Researcher: What surface does this minibinder cover on Protease production enhancer protein?

Target: MTGQTILIADDHPLFRSALKQAIGGMSTPYAVVEAGDFESAQQAARDNPEAELLLLDLAMPGVSGLSGLITLRSEFSSLPIVVISGSDDDDTIRRSLALGASGFISKSVGIDELRNGIRKVLAGEVYTPENYGGGEESDPDIADMLQRLQTLTPQQSRVLRMLCEGLLNKQIAYELGVSEATVKAHVSAILLKLNVDSRTQAVIQLGKVNMAMVA

Starting binder: SPDEEADAKLEDNIEVARLLRAALIESPGFSEEDPRDRKALRFLEELYIALRRKLAAARRRRQ

Modelled complex:
Amino acid sequence: MTGQTILIADDHPLFRSALKQAIGGMSTPYAVVEAGDFESAQQAARDNPEAELLLLDLAMPGVSGLSGLITLRSEFSSLPIVVISGSDDDDTIRRSLALGASGFISKSVGIDELRNGIRKVLAGEVYTPENYGGGEESDPDIADMLQRLQTLTPQQSRVLRMLCEGLLNKQIAYELGVSEATVKAHVSAILLKLNVDSRTQAVIQLGKVNMAMVA
Amino acid sequence: SPDEEADAKLEDNIEVARLLRAALIESPGFSEEDPRDRKALRFLEELYIALRRKLAAARRRRQ
């Protein structure tokens, strides 16, 4: 017998029971693995690489907002994730889908809609609530930053990534086979091209501090 | 190839947006109650989304 697994990450036991009931009503017998917080959800995904689906609550201990979705999509790129949330406004749905969720189910729906949504995603479809209006947000500040990033050379984008990963200029110089002076020139050019002189620049510099604190 | 190099650049920029967002959340003094921090967090998230969309569109045009 081949077991098939669905992961549930939600800190509300009664809602987890509703999800298990929805899954249990399906023709395929799924094993359910539950997690009540974000760290446990990450571990459950690591321990079950064959899992076919993760049902993810956005509001669990250890994570805020859509940060959990971003992290899990980055770490488990082959795992379909359906967001389950009480916050079902169009903006939250749009952002969830844009971040790579395979579906969004409101916590306010009944068990039949839960089951239908889960079934559709397992069949390879993307599921959204019926009343979801859709749409894209247009932001001139985003368009401007996209244009500025376009002006970076491939090497400059790689240097910027290394900076954000916490590498020191000497380490970057070693990786690229260039002098530290060349790296410093690249960093100066990158910061000028991005025109960052506020909170974003401080965050870039803190990336190096955060890596040092982990050591 | 130029296409692989362009994709790699976009992939690096995508990771930059993710790392900056994570670093902002972990930074000293970060608070979701501070409007400047909320604005910065939302900006980095939307940048991440936009970059991923550009990469996906580039790959579709080559298919």
């Amino acid at each position: 017998m081949t077991g098939q697994t669905i992961l549930i990450a939600d800190d509300h036991p009664l809602f987890r029971s509703a999800l298990k009931q929805a899954i249990g009503g399906m023709s395929t017998p799924y094993a359910v693995v539950e997690a009540g917080d974000f760290e446990s959800a990450q571990q459950a995904a690591r321990d079950n690489p064959e899992a076919e689906l993760l049902l993810l609550d956005l509001a669990m201990p250890g994570v805020s907002g859509l940060s959990g979705l971003i992290t899990l999509r980055s770490e488990f790129s082959s795992l379909p994730i359906v967001v389950i949330s009480g916050s079902d406004d169009d903006d939250t749905i749009r952002r969830s889908l844009a971040l790579g969720a395979s579906g969004f189910i409101s916590k306010s729906v009944g068990i039949d809609e839960l089951r239908n949504g889960i079934r559709k995603v397992l069949a390879g479809e993307v599921y959204t609530p019926e009343n979801y209006g859709g749409g894209e947000e247009s932001d001139p500040d985003i368009a401007d930053m996209l244009q500025r990033l376009q002006t970076l050379t491939p090497q400059q984008s790689r240097v910027l990534r290394m900076l954000c990963e916490g590498l020191l200029n000497k380490q970057i110089a070693y990786e690229l086979g260039v002098s530290e002076a060349t790296v410093k020139a690249h960093v100066s050019a990158i910061l000028l091209k991005l025109n960052v002189d506020s909170r974003t620049q401080a965050v870039i510099q803190l990336g190096k501090v955060n890596m040092a604190m982990v050591a | 190839s130029p296409d692989e190099e362009a994709d790699a650049k976009l992939e690096d920029n995508i990771e930059v947006a993710r790392l900056l967002r994570a670093a902002l959340i972990e930074s000293p003094g970060f608070s979701e109650e501070d409007p400047r921090d909320r604005k910065a967090l939302r900006f980095l998230e939307e940048l991440y989304i936009a970059l991923r969309r550009k990469l996906a569109a580039a790959r579709r045009r080559r298919q």

Modeller: Mostly helices. Binder helix 1 lies along the target's Leu149 to Glu165, while helix 2 covers its hydrophobic Ile142, Met145, Leu146 and Leu149 and reaches the charged area around Arg94. All structures and binding effects here are model predictions, and experiments might disagree. The reference is the best design so far, initially the starting binder.

Researcher: Binder Arg52 only grazes the target's Ala98, Leu99 and Gly100. What about Arg52 to Ser?

Modeller: It is predicted to be tolerated, leaving the reference unchanged. Serine makes no lasting contact, but arginine apparently contributes little in this pose.

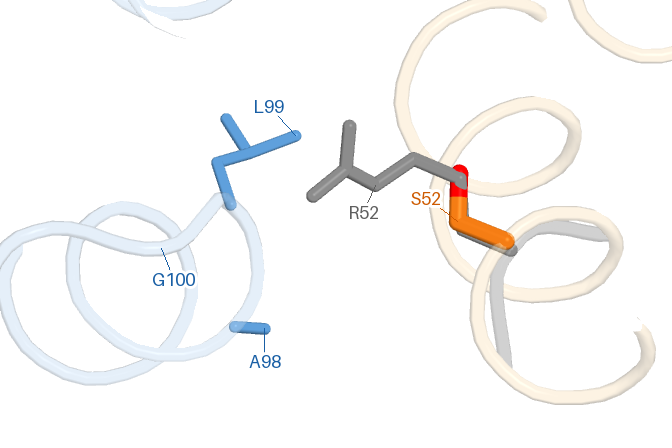
Arg52 to Ser near Ala98, Leu99 and Gly100, with the old side chain gray, the new orange and target residues blue. Only one of the repeated predictions is pictured each time, with dashes for its possible hydrogen bonds; only those that persist from model to model count as bonds in the text.

Researcher: Next come Ala23 to Val, Arg42 to Ile and Glu45 to Arg. Ala23 brushes target Val203, Arg42 forms salt bridges with Asp91 and Glu137, and Glu45 with Arg95.

Modeller: This mutant scores far below the reference and has no reliable placement. Losing those bridges and putting arginine opposite Arg95 could explain it, though no substitution is isolated.

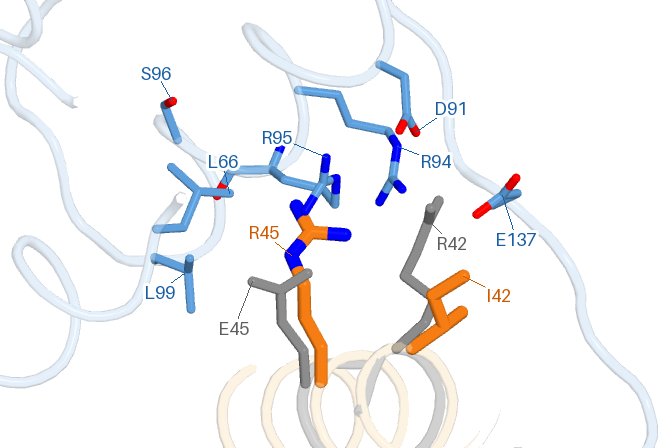
Arg42 to Ile and Glu45 to Arg, overlaid on the earlier pose near target Asp91, Arg95 and Glu137.

Researcher: And Glu32 to Asn, in the binder's loop, where glutamate hydrogen-bonds to target Ser64?

Modeller: It scores about level, so Glu32 stays. Asparagine keeps the bond, which seems not to need a charge.

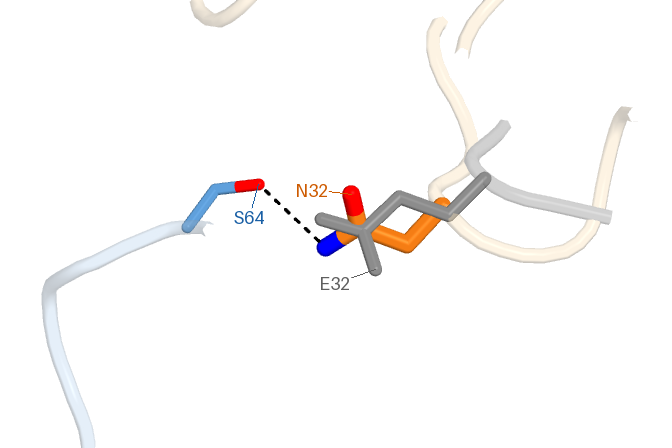
Glu32 to Asn beside target Ser64.

Researcher: Consider Leu19 to Met, Arg21 to Thr and Ile49 to Glu. Leu19 rests on target Cys164 and Glu165, Arg21 bonds to Ser67 and touches Ile70, and Ile49 meets Ala98 and Leu99.

Modeller: Together they are expected to hurt badly. The binder shifts: Met19 keeps leucine's partners, Thr21 meets Leu99, Glu49 hydrogen-bonds to Tyr132, and Arg42 loses Asp91. Bringing charge to a hydrophobic contact may be part of the cost.

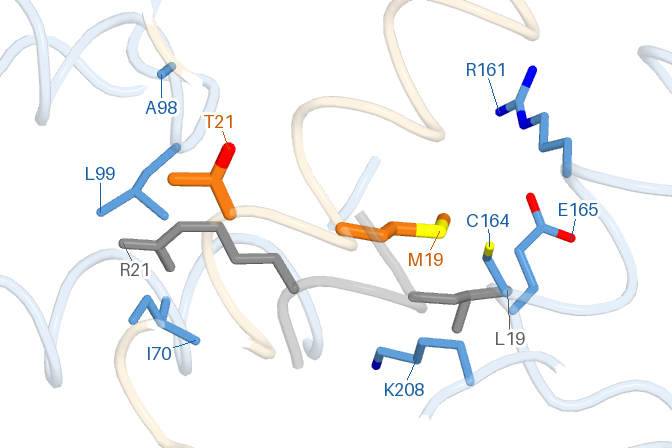
Leu19 to Met and Arg21 to Thr, with target Ile70, Leu99, Cys164 and Glu165.

Researcher: What about Asp12 to His? The binder's aspartate sits against target Ser157, Arg158 and Arg161, forming a salt bridge with Arg161.

Modeller: That is predicted to be severely damaging, with no dependable pose. Histidine is bulkier and lacks the negative charge these arginines probably favor.

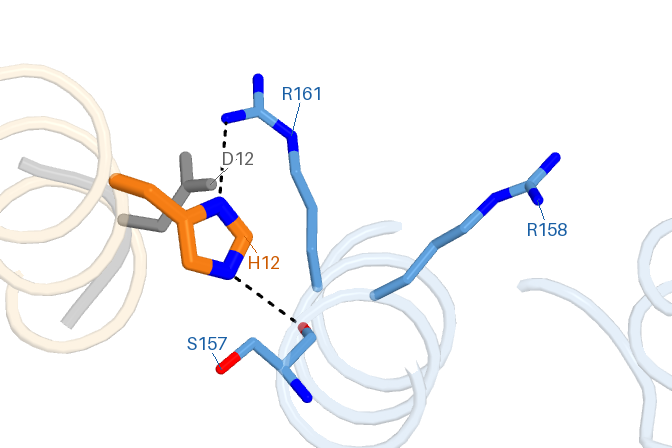
Asp12 to His beside target Ser157, Arg158 and Arg161.

Researcher: Take Leu20 to Tyr, Arg21 to Gln and Tyr48 to Phe. Leu20 contacts target Cys164 and Ile204, Arg21 meets Ser67 and Ile70, and Tyr48 lies on Leu99.

Modeller: The mutant scores far below the reference. In a shifted pose, Tyr20 retains only Cys164, Gln21 grazes Ala98, and Phe48 meets Ala98 and Gly100. New salt bridges form, but binder Asn13 loses its bond to Ser157. The larger ring at 20 may displace helix 1, though the effects cannot be separated.

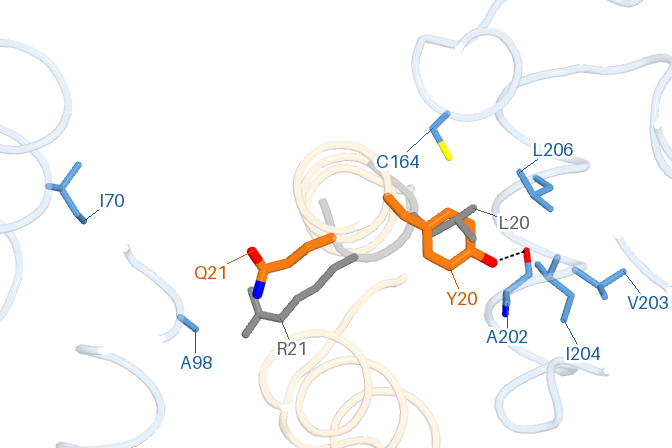
Leu20 to Tyr and Arg21 to Gln, with target Ile70, Ala98, Cys164 and Ile204.

Researcher: How does Leu19 to Met fare alone, at that contact with target Cys164 and Glu165?

Modeller: It is expected to hurt. Methionine keeps both partners and adds Arg161, so the contacts don't explain the loss. Branched leucine may simply fit better.

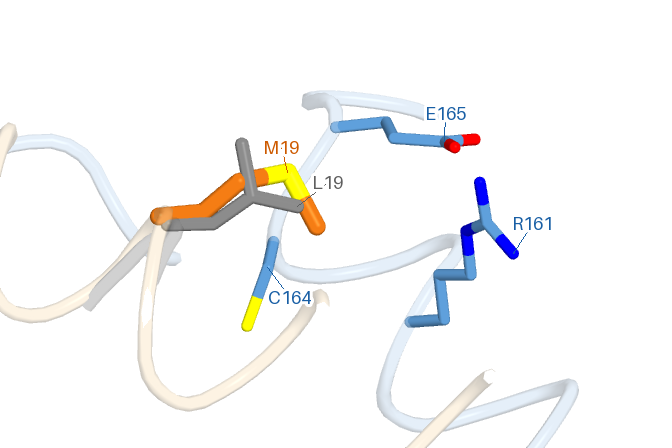
Leu19 to Met beside target Arg161, Cys164 and Glu165.

Researcher: Now Leu19 to Phe, Asp37 to Asn and Leu47 to Ile. Besides Leu19's contacts, Asp37 pairs with target Arg199, and Leu47 nestles against Met145, Leu146 and Leu149.

Modeller: The combination is predicted to be very damaging, and its placement is uncertain. It removes a charge and reshapes two hydrophobic contacts, any of which might be responsible.

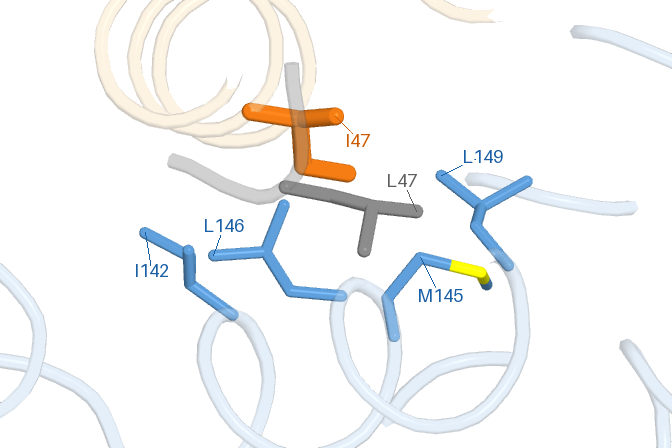
Leu47 to Ile among target Ile142, Met145, Leu146 and Leu149.

Researcher: And Glu15 to Lys, Ala40 to Val and Ile49 to Trp? Glu15 leans on target Arg161, Ala40 skims Arg199, and Ile49 contacts Ala98 and Leu99.

Modeller: This scores far below the reference, without a convincing pose. Lysine might repel Arg161, or tryptophan might crowd its site.

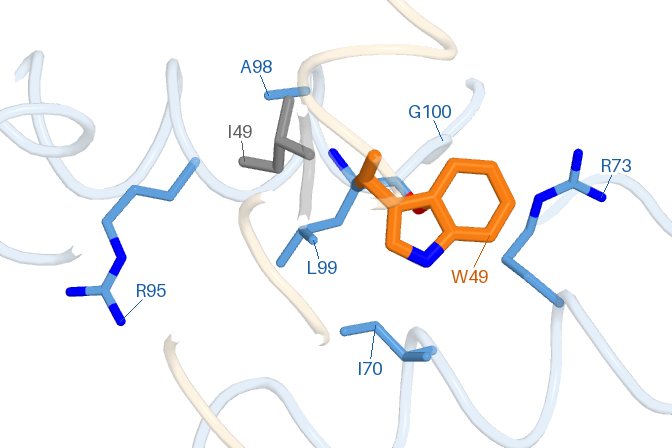
Ile49 to Trp near target Arg95, Ala98 and Leu99.

Researcher: What of Asn13 to Gln, Arg38 to Lys and Ala40 to Met? Asn13 touches target Leu149 and bonds to Ser157, Arg38 has no regular partner, and Ala40 skims Arg199.

Modeller: The set is predicted to be advantageous and becomes the reference. Gln13 keeps both contacts and adds a hydrogen bond to Leu149's backbone. Lys38 stays free, and Met40 brushes Asp197 and Thr200. Glutamine's longer reach is a plausible reason, but it is not tested alone.

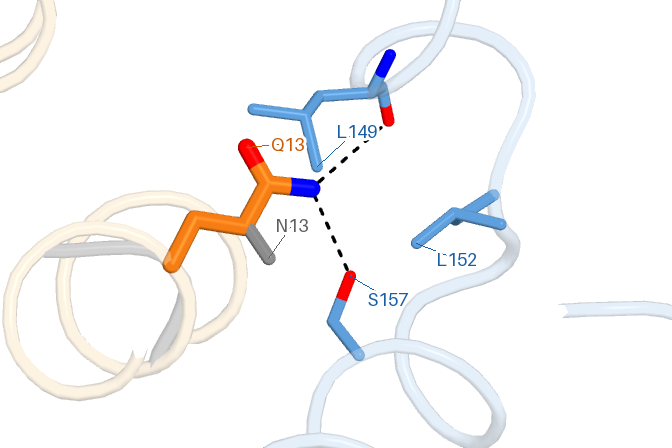
Asn13 to Gln with target Leu149, Leu152 and Ser157.

Researcher: What does Asp12 to Ser do to the pairing with target Arg161?

Modeller: It scores below the new reference. Serine only grazes Ser157 and Arg161, and binder Glu5 and Lys9 lose packing against Pro154. With small and large replacements both losing, the charge probably matters.

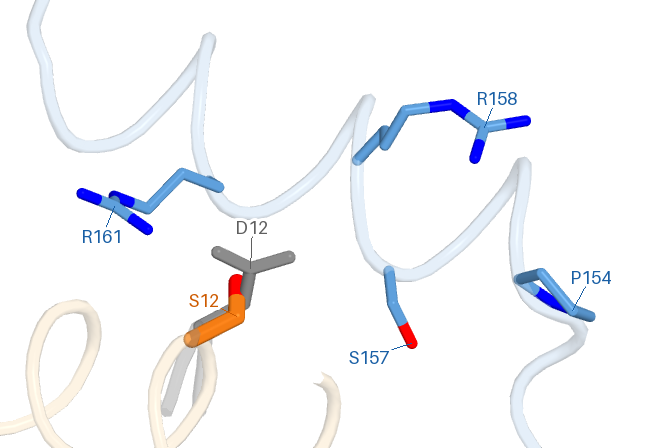
Asp12 to Ser near target Pro154, Ser157, Arg158 and Arg161.

Researcher: And Arg21 to Ile, where arginine meets target Ser67 and Ile70?

Modeller: That is expected to help and is carried forward. Isoleucine itself scarcely touches either, but binder Asp12 gains a salt bridge to Arg158, and Ile25 and Phe30 settle against Ser64. The benefit may come indirectly, through better seating.

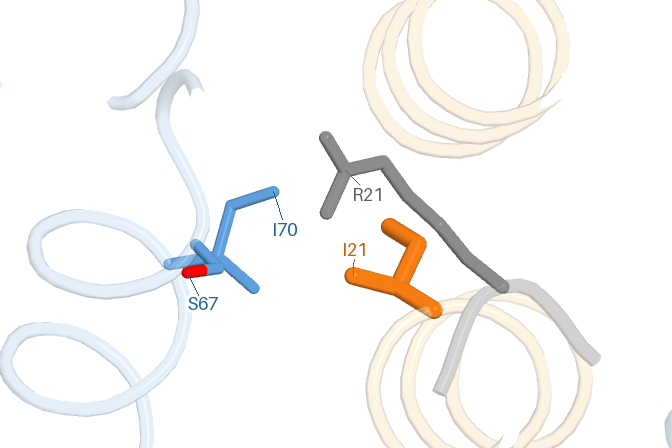
Arg21 to Ile near target Ser67 and Ile70.

Researcher: Binder Glu26 lightly touches target Asn210. How about Glu26 to Gln?

Modeller: It is predicted to be tolerated, with no gain, so Glu26 remains. The same faint contact persists, suggesting charge matters little here.

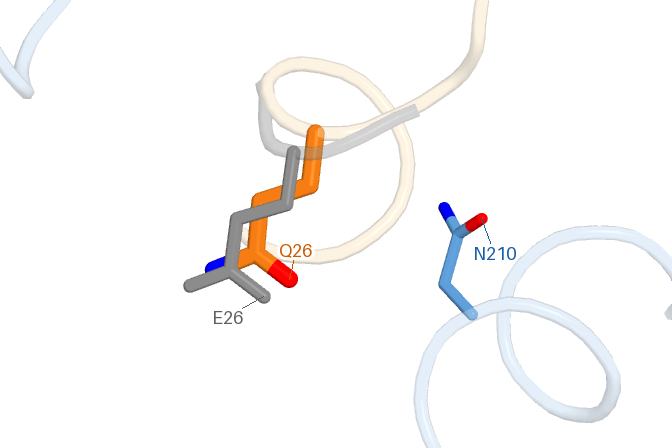
Glu26 to Gln near target Asn210.

Researcher: What about Arg53 to Ser, given arginine's salt bridge to target Glu136?

Modeller: It scores about even, and the reference stands. Serine finds no steady partner, so the bridge appears dispensable.

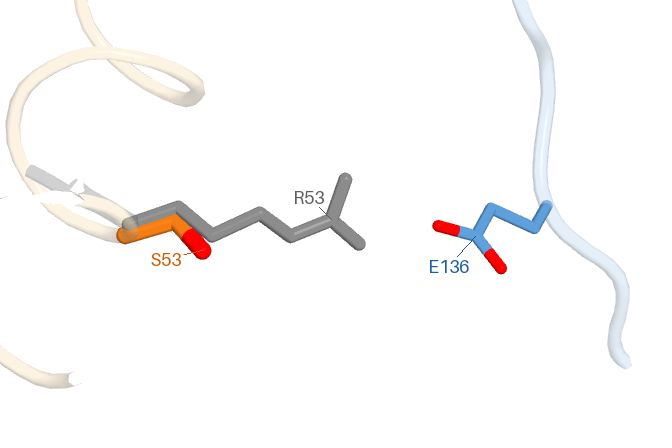
Arg53 to Ser near target Glu136.

Researcher: And Leu24 to Val? Leucine currently rests on target Leu206.

Modeller: This is predicted to be tolerated, though it is not kept. The shorter valine loses that contact, and binder Arg42 loses Glu137, so neither seems essential.

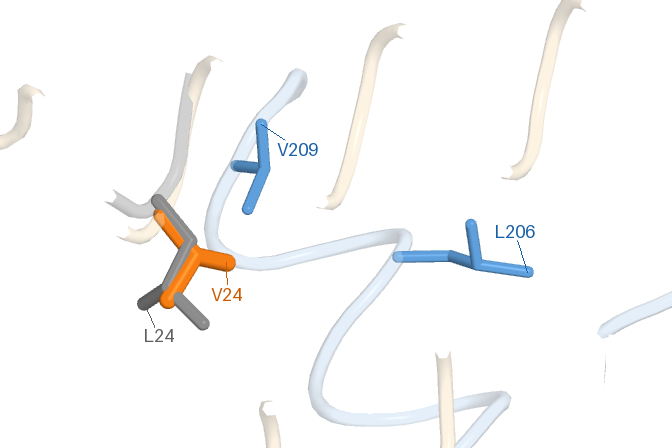
Leu24 to Val near target Leu206 and Val209.

Researcher: What does Arg53 to Ile do, at the site paired with target Glu136?

Modeller: It scores above the reference and replaces it. The binder shifts, and Ile53 lies against target Val126. Binder Glu32 now pairs with Arg95 and Arg42 with Asp90, while packing on Ser64 and Ile70 is lost. Since serine changes little, the gain probably comes from the hydrophobic contact and new seating rather than from removing arginine.

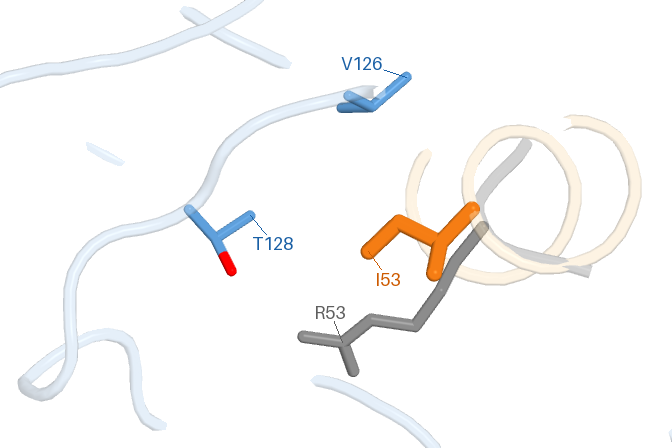
Arg53 to Ile near target Val126 and Thr128, with the old binder overlaid on the new pose.

Researcher: Which design is best overall?

Modeller: That one, carrying Gln13, Ile21, Lys38, Met40 and Ile53. It scores far above the start, with a confidently predicted interface.

Final binder: SPDEEADAKLEDQIEVARLLIAALIESPGFSEEDPRDKKMLRFLEELYIALRIKLAAARRRRQ

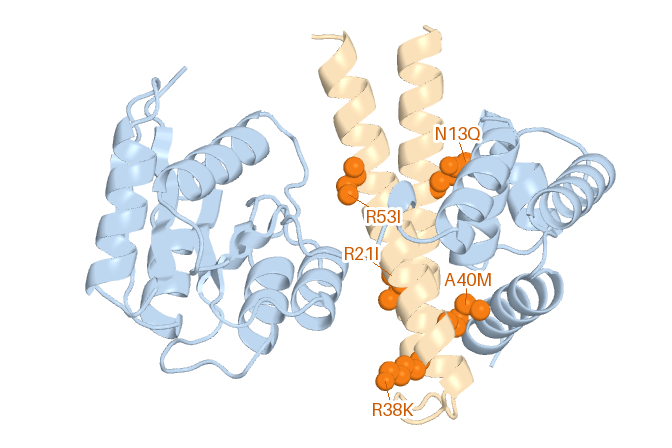
The final complex, with the target pale blue, the binder pale orange and the changed side chains as orange spheres.

Researcher: So what does this target want from a binder?

Modeller: On helix 1, the predictions favor aspartate at 12 facing target Arg158 and Arg161, and Val16, Leu19 and Leu20 around Cys164. They also favor isoleucine at 21 and probably glutamine at 13, bonding to Leu149 and Ser157.

On helix 2, Phe43, Leu47, Ala50 and Leu51 cover the target's hydrophobic stretch from Ile142 to Leu149, with Ile49 on Leu97 and Ala98 and Ile53 on Val126. Charges complement the nearby surface: Arg42 meets Asp90 and Asp91, and Glu45 meets Arg94. Most of these positions are not tested singly. Arg52 bonds to the target's backbone in the final pose, so its earlier tolerance of serine may no longer hold.

The predictions argue against histidine or serine at 12 and methionine at 19. Less certainly, since the evidence comes from combinations, they discourage aromatic rings at 19 and 20, glutamate or tryptophan at 49, and positive charge at 15 or 45, opposite the target's arginines.